# A nanobody against a putative quinol monooxygenase from Acuticoccus

Target sequence: MPKVAILPIFELRPGCRPDFVARVKRQRDDTLREEPGCLRFDVLEPDIASDRVVLYEVYETQDDLDRHRETAHYASFREDTDPLVQSVDRSVFTVLD

Starting nanobody, numbered sequentially like the target: QVQLVESGGGLVQAGGSLRLSCAASRRNISKYDMAWFRQAPGKEREFVAKISSDGGSTTYGDSVKGRFTISRDKGKNTVYLQMDSLKPEDTAVYYCAAVPFNKTITGADFFDYWGQGTQVTVSS

Predicted starting complex, target first:
Amino acid sequence: MPKVAILPIFELRPGCRPDFVARVKRQRDDTLREEPGCLRFDVLEPDIASDRVVLYEVYETQDDLDRHRETAHYASFREDTDPLVQSVDRSVFTVLD
Amino acid sequence: QVQLVESGGGLVQAGGSLRLSCAASRRNISKYDMAWFRQAPGKEREFVAKISSDGGSTTYGDSVKGRFTISRDKGKNTVYLQMDSLKPEDTAVYYCAAVPFNKTITGADFFDYWGQGTQVTVSS
């Protein structure tokens, strides 16, 4: 089964970037610690000043991504961060060999 | 992956009714908030209705309040949209969407899973 990746691109509400970054770093740590199916989780910032944050996540299977989205720690992350987000671009990708 | 498949779209006269179905597979949607969105040509995707995972809370877009009803069948892994008193401006592709968890969020960007859509055309 090919690995799956997601690359959420968050446009944050003005002034919310520091709180969002602090919270998503905890989500990264929880995910990597608790989910063997999460192979990579990077929190990325643009080279220029902006309210944009990008995540790069890789999961062993689609089922691992689905289980990630059903975890209590993911639910807590969404509850804390959805109000900080203006918009988000979400897509699922297959990792090619 | 949660797979969502919409059905029940078609051509209907203004004032008529349609019932859309969204069948989910590969995962049980009992933990998911479910929603309908629609997109008319040249327009952005518009929120239509949302029902909470336990069925206890529903939210409707202003343009459909009083005419559309969202419901879910706990035994069939399915969500419905009953559309009554249809108008030509209801013409759109209707999409089913899911998120495993939710608050009051109704923006399309916050939903994790999407169906392919079903066309509804309302003629005058």

All structures and binding effects here come from computation, and none has been measured.

## CDR3 and the target's helices

Q: Is I105F a predicted upgrade on the starting design, our first reference?

A: No, a large downgrade. The nanobody's Ile105 packs against target Asp82, whereas the phenylalanine variant has no reliable pose. The larger ring may be hard to accommodate in the loop as it stands.

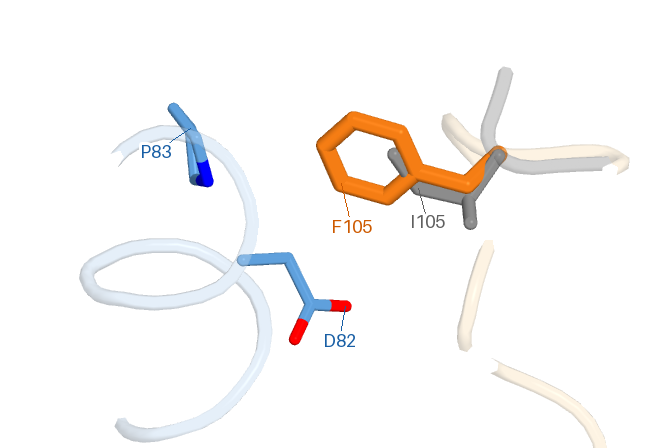
I105F near target Asp82 and Pro83, with the old side chain gray, the new one orange and target residues blue. Dashes in these pictures mark polar contacts in a single prediction; the discussion ignores those that don't recur across predictions.

Q: Good or bad for predicted binding: D112E with Y113K?

A: Very bad. The nanobody's Asp112 forms salt bridges with target Arg78 and Arg90, while its Tyr113 hydrogen-bonds to target Asp66 and Arg69. The variant cannot be placed confidently. Glutamate's extra length or lysine's positive charge near Arg69 could be responsible.

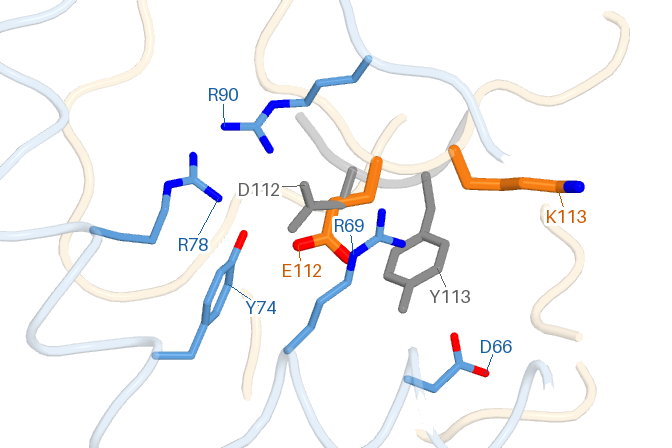
D112E and Y113K, laid onto the reference pose, with target Asp66, Arg69, Arg78 and Arg90.

Q: Can the Y113H variant out-bind the reference in the prediction?

A: No, it falls far short, with no dependable pose. Tyr113 both packs against and hydrogen-bonds to target Asp66 and Arg69. Histidine is also polar and aromatic, but is probably too short to do the same job.

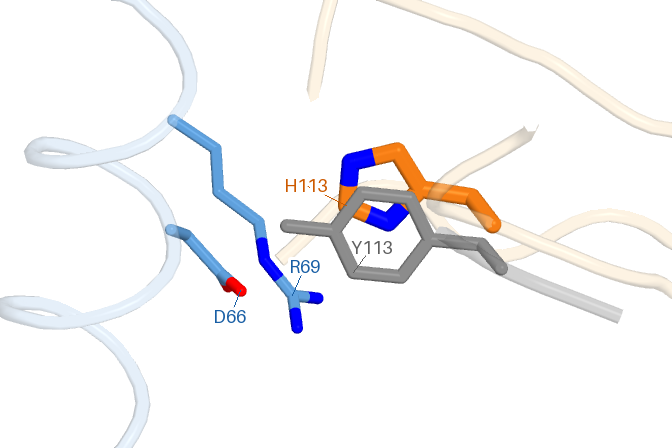
Y113H with target Asp66 and Arg69.

Q: Is P100Q a predicted upgrade?

A: No, more of a sidegrade, so the reference stays. Pro100 rests against target Arg69; glutamine instead packs on target Glu70 and hydrogen-bonds to the backbone of Glu70 and Thr71. Arg69 also gains a salt bridge with the nanobody's Asp112 but loses its hydrogen bond with Tyr113. These changes appear to cancel.

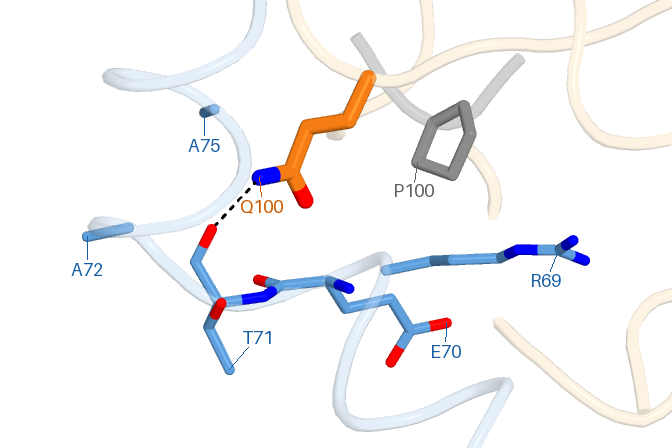
P100Q with target Arg69, Glu70 and Thr71.

## CDR1 and CDR3 together

Q: Good or bad for modelled binding: Y32K with F110Y?

A: Bad, by a wide margin. Tyr32 in CDR1 hydrogen-bonds to target Glu70, and Phe110 in CDR3 packs against target Asp82, Val85 and Val88. No convincing pose remains. Lysine gives up a ring, and tyrosine brings a hydroxyl toward greasy valines, so either might hurt.

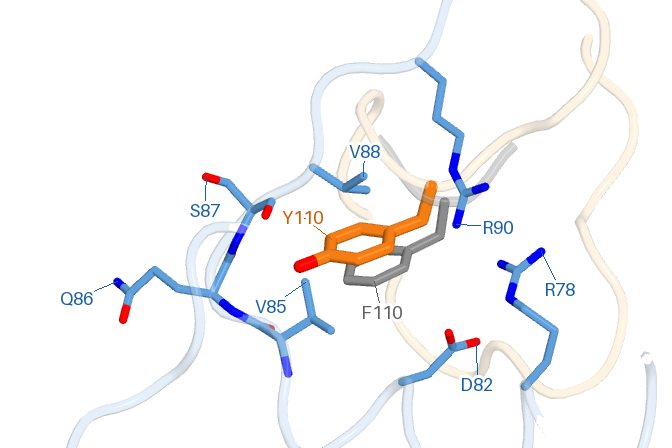
F110Y, laid onto the reference pose, with target Asp82, Val85 and Val88.

Q: Is the variant with R27Y and Y113R expected to out-bind the reference?

A: No, it falls well behind, and its placement is uncertain. Arg27 in CDR1 forms salt bridges with target Asp63 and Glu70, which neutral tyrosine cannot make. Tyr113's hydrogen-bonding ring also gives way to a positive charge near target Arg69. Both are plausible costs.

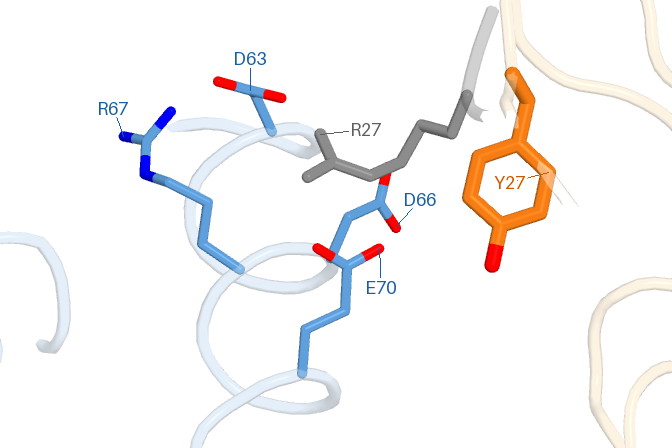
R27Y, laid onto the reference pose, with target Asp63, Asp66 and Glu70.

Q: Is R27E with V99I a predicted upgrade?

A: No, a steep downgrade, without a trustworthy pose. Glutamate replaces Arg27's attraction to acidic target Asp63 and Glu70 with likely repulsion. Val99 in CDR3 only grazes target Arg78, so the charge reversal is the stronger suspect, though it is not tested alone.

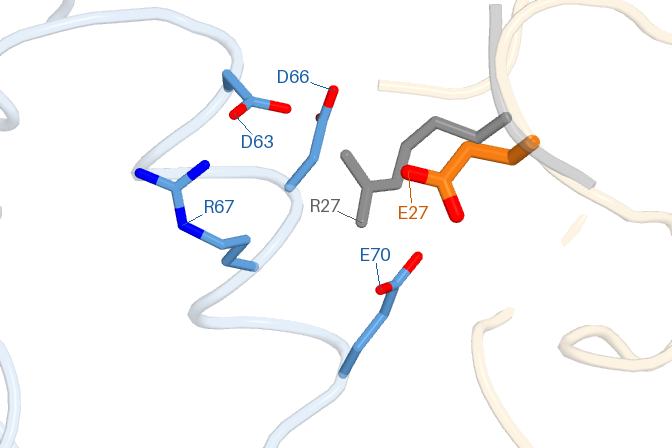
R27E, laid onto the reference pose, with target Asp63, Asp66 and Glu70.

## The base of CDR3

Q: Good or bad for computed binding: Y113F?

A: Bad. Phenylalanine keeps Tyr113's ring but lacks the hydroxyl for hydrogen bonding to target Asp66 and Arg69, and the pose becomes unreliable. The drop is smaller than with histidine, suggesting that both the ring and the hydroxyl contribute.

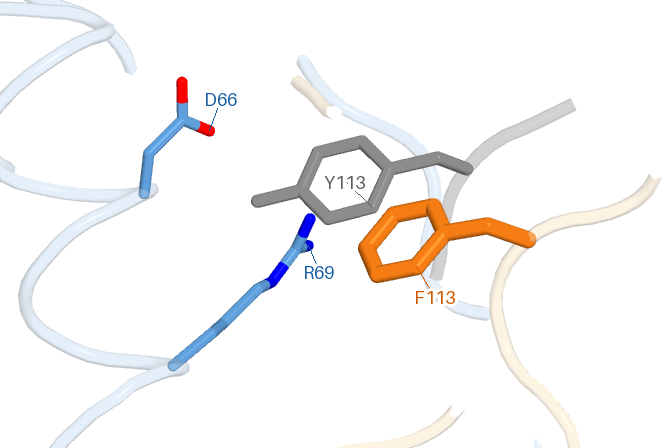
Y113F with target Asp66 and Arg69.

Q: Can the D112R variant out-bind the reference in the model?

A: No, it falls far short and finds no clear pose. Asp112 sits among target Arg69, Arg78 and Arg90, pairing its negative charge with the latter two. Another arginine there would probably be both crowded and repelled.

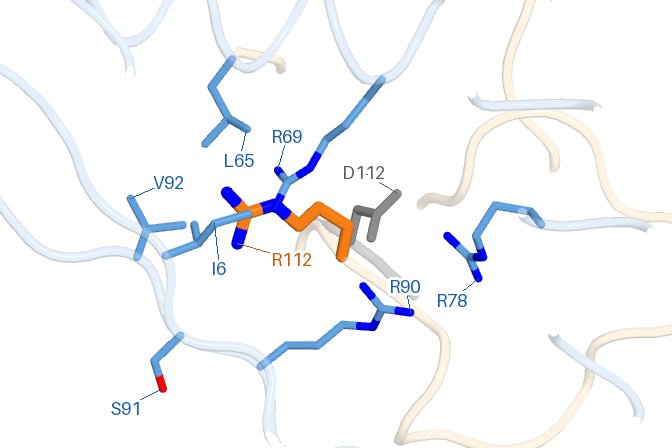
D112R, laid onto the reference pose, with target Arg69, Arg78 and Arg90.

Q: Is D109E with Y113W a predicted upgrade?

A: No, a downgrade, with the pose in doubt. The nanobody's Asp109 hydrogen-bonds to the backbone of Val88 on a target strand, and glutamate may overreach. Tryptophan, meanwhile, lacks the hydroxyl that Tyr113 offers target Asp66 and Arg69. Their effects cannot be separated.

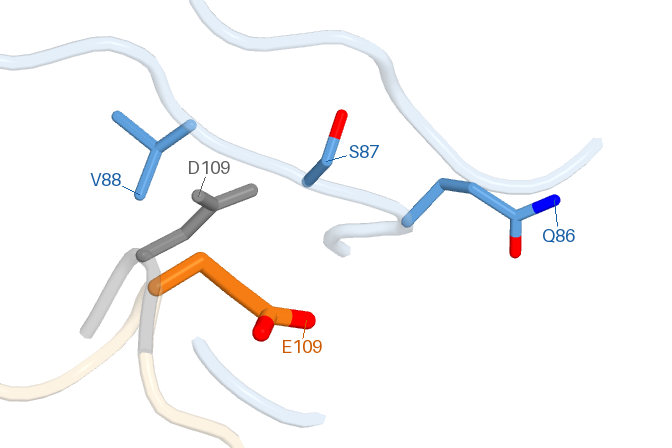
D109E with target Gln86, Ser87 and Val88.

## The middle of CDR3 and its CDR1 neighbor

Q: Good or bad for predicted binding: I105W?

A: Very bad. Ile105's packing against target Asp82 gives way to a complex with no settled pose. As with phenylalanine, a bulky ring seems to suit this version of the loop poorly.

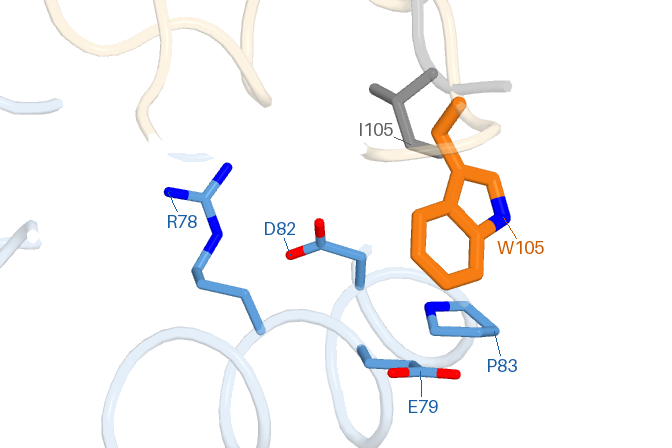
I105W with target Arg78, Glu79, Asp82 and Pro83.

Q: Is the F101G variant expected to out-bind the reference?

A: No, it roughly ties and is not kept. Phe101 packs against target Ala75, while glycine makes no lasting contact. The ring apparently adds little in this design.

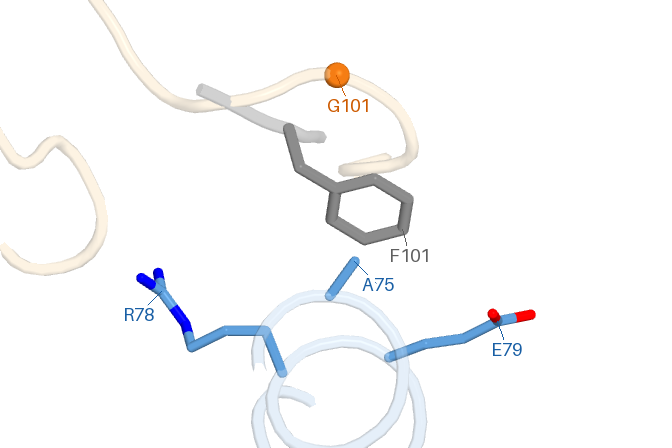
F101G with target Ala75, Arg78 and Glu79.

Q: Is Y32F a predicted upgrade?

A: No, a downgrade. Tyr32 packs against target Glu70 and hydrogen-bonds to it. Phenylalanine removes only the hydroxyl, yet no firm pose emerges, which suggests that this bond helps anchor CDR1.

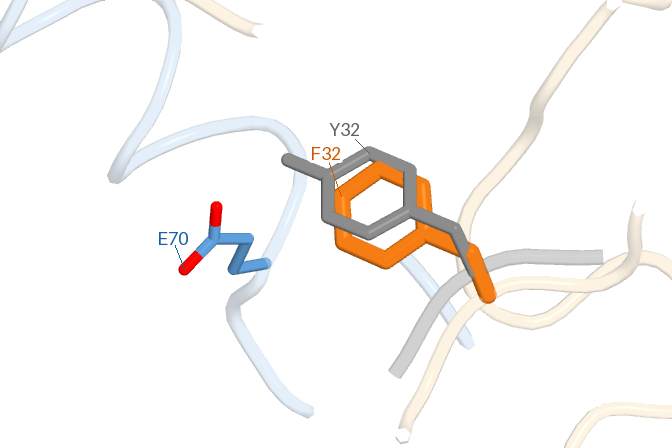
Y32F with target Glu70.

Q: Good or bad for modelled binding: N102D?

A: Good, and this variant becomes the reference. Neither asparagine nor aspartate steadily touches the target, so direct contacts do not explain the gain. Nearby, the nanobody's Pro100 gains packing on target Glu70 and its Phe101 on target Tyr74, although its Lys103 moves close to the like-charged target Arg78. The loop may be settling differently.

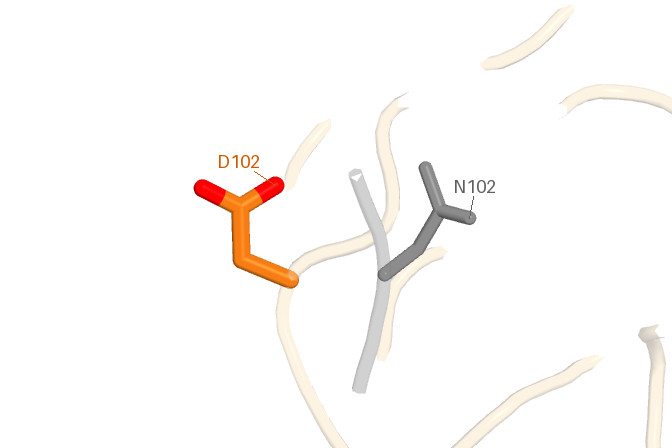
N102D, with no target residue close enough to be drawn.

Q: Can a variant adding Y32F and F101L out-bind this reference in the prediction?

A: No, it trails badly and has no credible pose. Tyr32's hydroxyl is again taken from target Glu70, and leucine replaces a ring that now packs on target Tyr74, Ala75 and Arg78. Y32F already hurt alone in the earlier reference, so leucine's share is unclear.

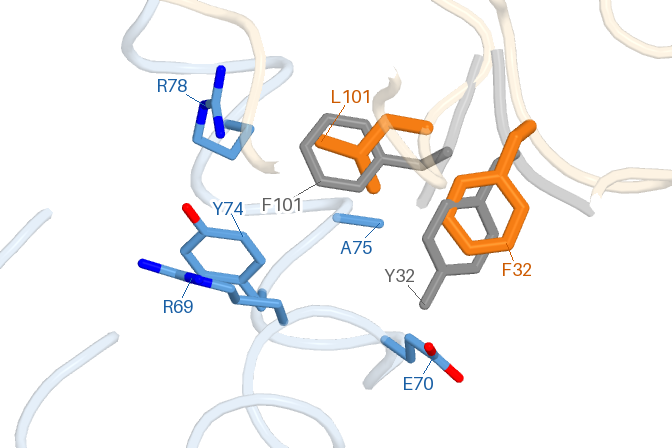
F101L and Y32F with target Glu70, Tyr74, Ala75 and Arg78.

Q: Is K103L with I105F a predicted upgrade?

A: Yes, a large upgrade, and both mutations join N102D in the reference. Lys103 has a salt bridge with target Asp82 but lies near positively charged target Arg78; neutral leucine only brushes them. Phe105 packs on target Asp82 and Pro83, as isoleucine does.

Relief of repulsion may help, and the ring may cover that surface better. Yet I105F alone fared very poorly in the starting design, so its effect seems to depend on its neighbors, and neither mutation can take sole credit.

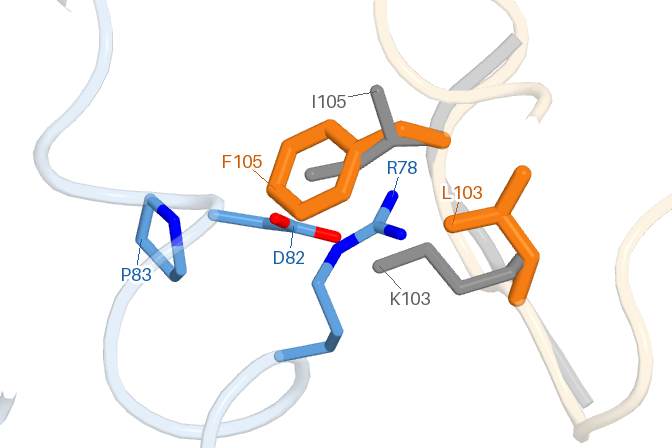
K103L and I105F with target Arg78, Asp82 and Pro83.

## CDR3 beside Asp66 and Arg69

Q: Good or bad for computed binding: F111Y with Y113R?

A: Very bad, so the reference stays. Phe111 only skims target Arg90, and tyrosine there holds no steady contact. Nor does Arg113, which forfeits Tyr113's hydrogen bonds to target Asp66 and Arg69. The nanobody's Arg27 also stops packing on Asp66. Earlier variants point to Y113R as the likelier cause.

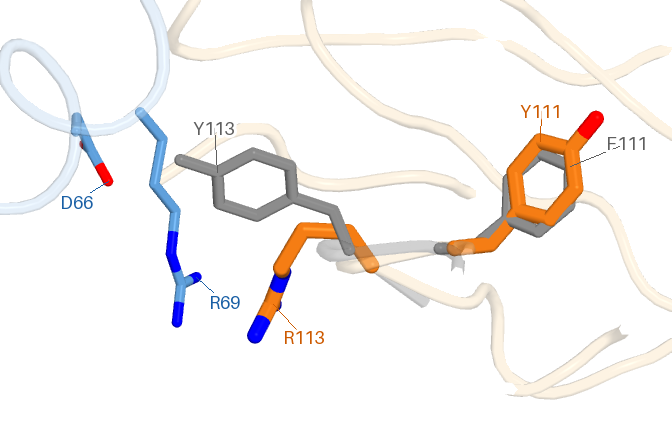
Y113R and F111Y with target Asp66 and Arg69.

## The whole interface

The best design carries N102D, K103L and I105F. It is predicted to bind far better than the start, with moderate confidence in its interface.

Its sequence: QVQLVESGGGLVQAGGSLRLSCAASRRNISKYDMAWFRQAPGKEREFVAKISSDGGSTTYGDSVKGRFTISRDKGKNTVYLQMDSLKPEDTAVYYCAAVPFDLTFTGADFFDYWGQGTQVTVSS

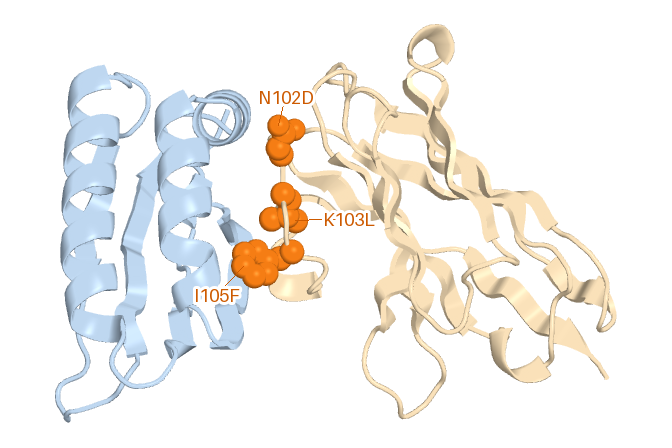
The final complex, with the target pale blue, the nanobody pale orange and the side chains that differ from the start as orange spheres.

## What this target wants

The predictions favor matching charges: the nanobody's Arg27 against acidic target Asp63 and Glu70, and its short, acidic Asp112 against target Arg78. They also favor tyrosines at nanobody positions 32 and 113, for hydrogen bonds to target Glu70 and to target Asp66 and Arg69, respectively. The nanobody's Asp109 and Phe110 hold the region around target Val85 and Val88, though they were changed only alongside other mutations.

Nanobody positions 100 and 101 each tolerate a substitution in the starting design. The predicted gains come from the stretch just beyond: aspartate at 102, then hydrophobic leucine at 103 together with phenylalanine at 105, which lies against target Asp82 and Pro83.

The predictions argue against reversing the charges at 27 and 112, removing either tyrosine's hydroxyl, or putting a large ring at 105 while the rest of the starting loop is unchanged.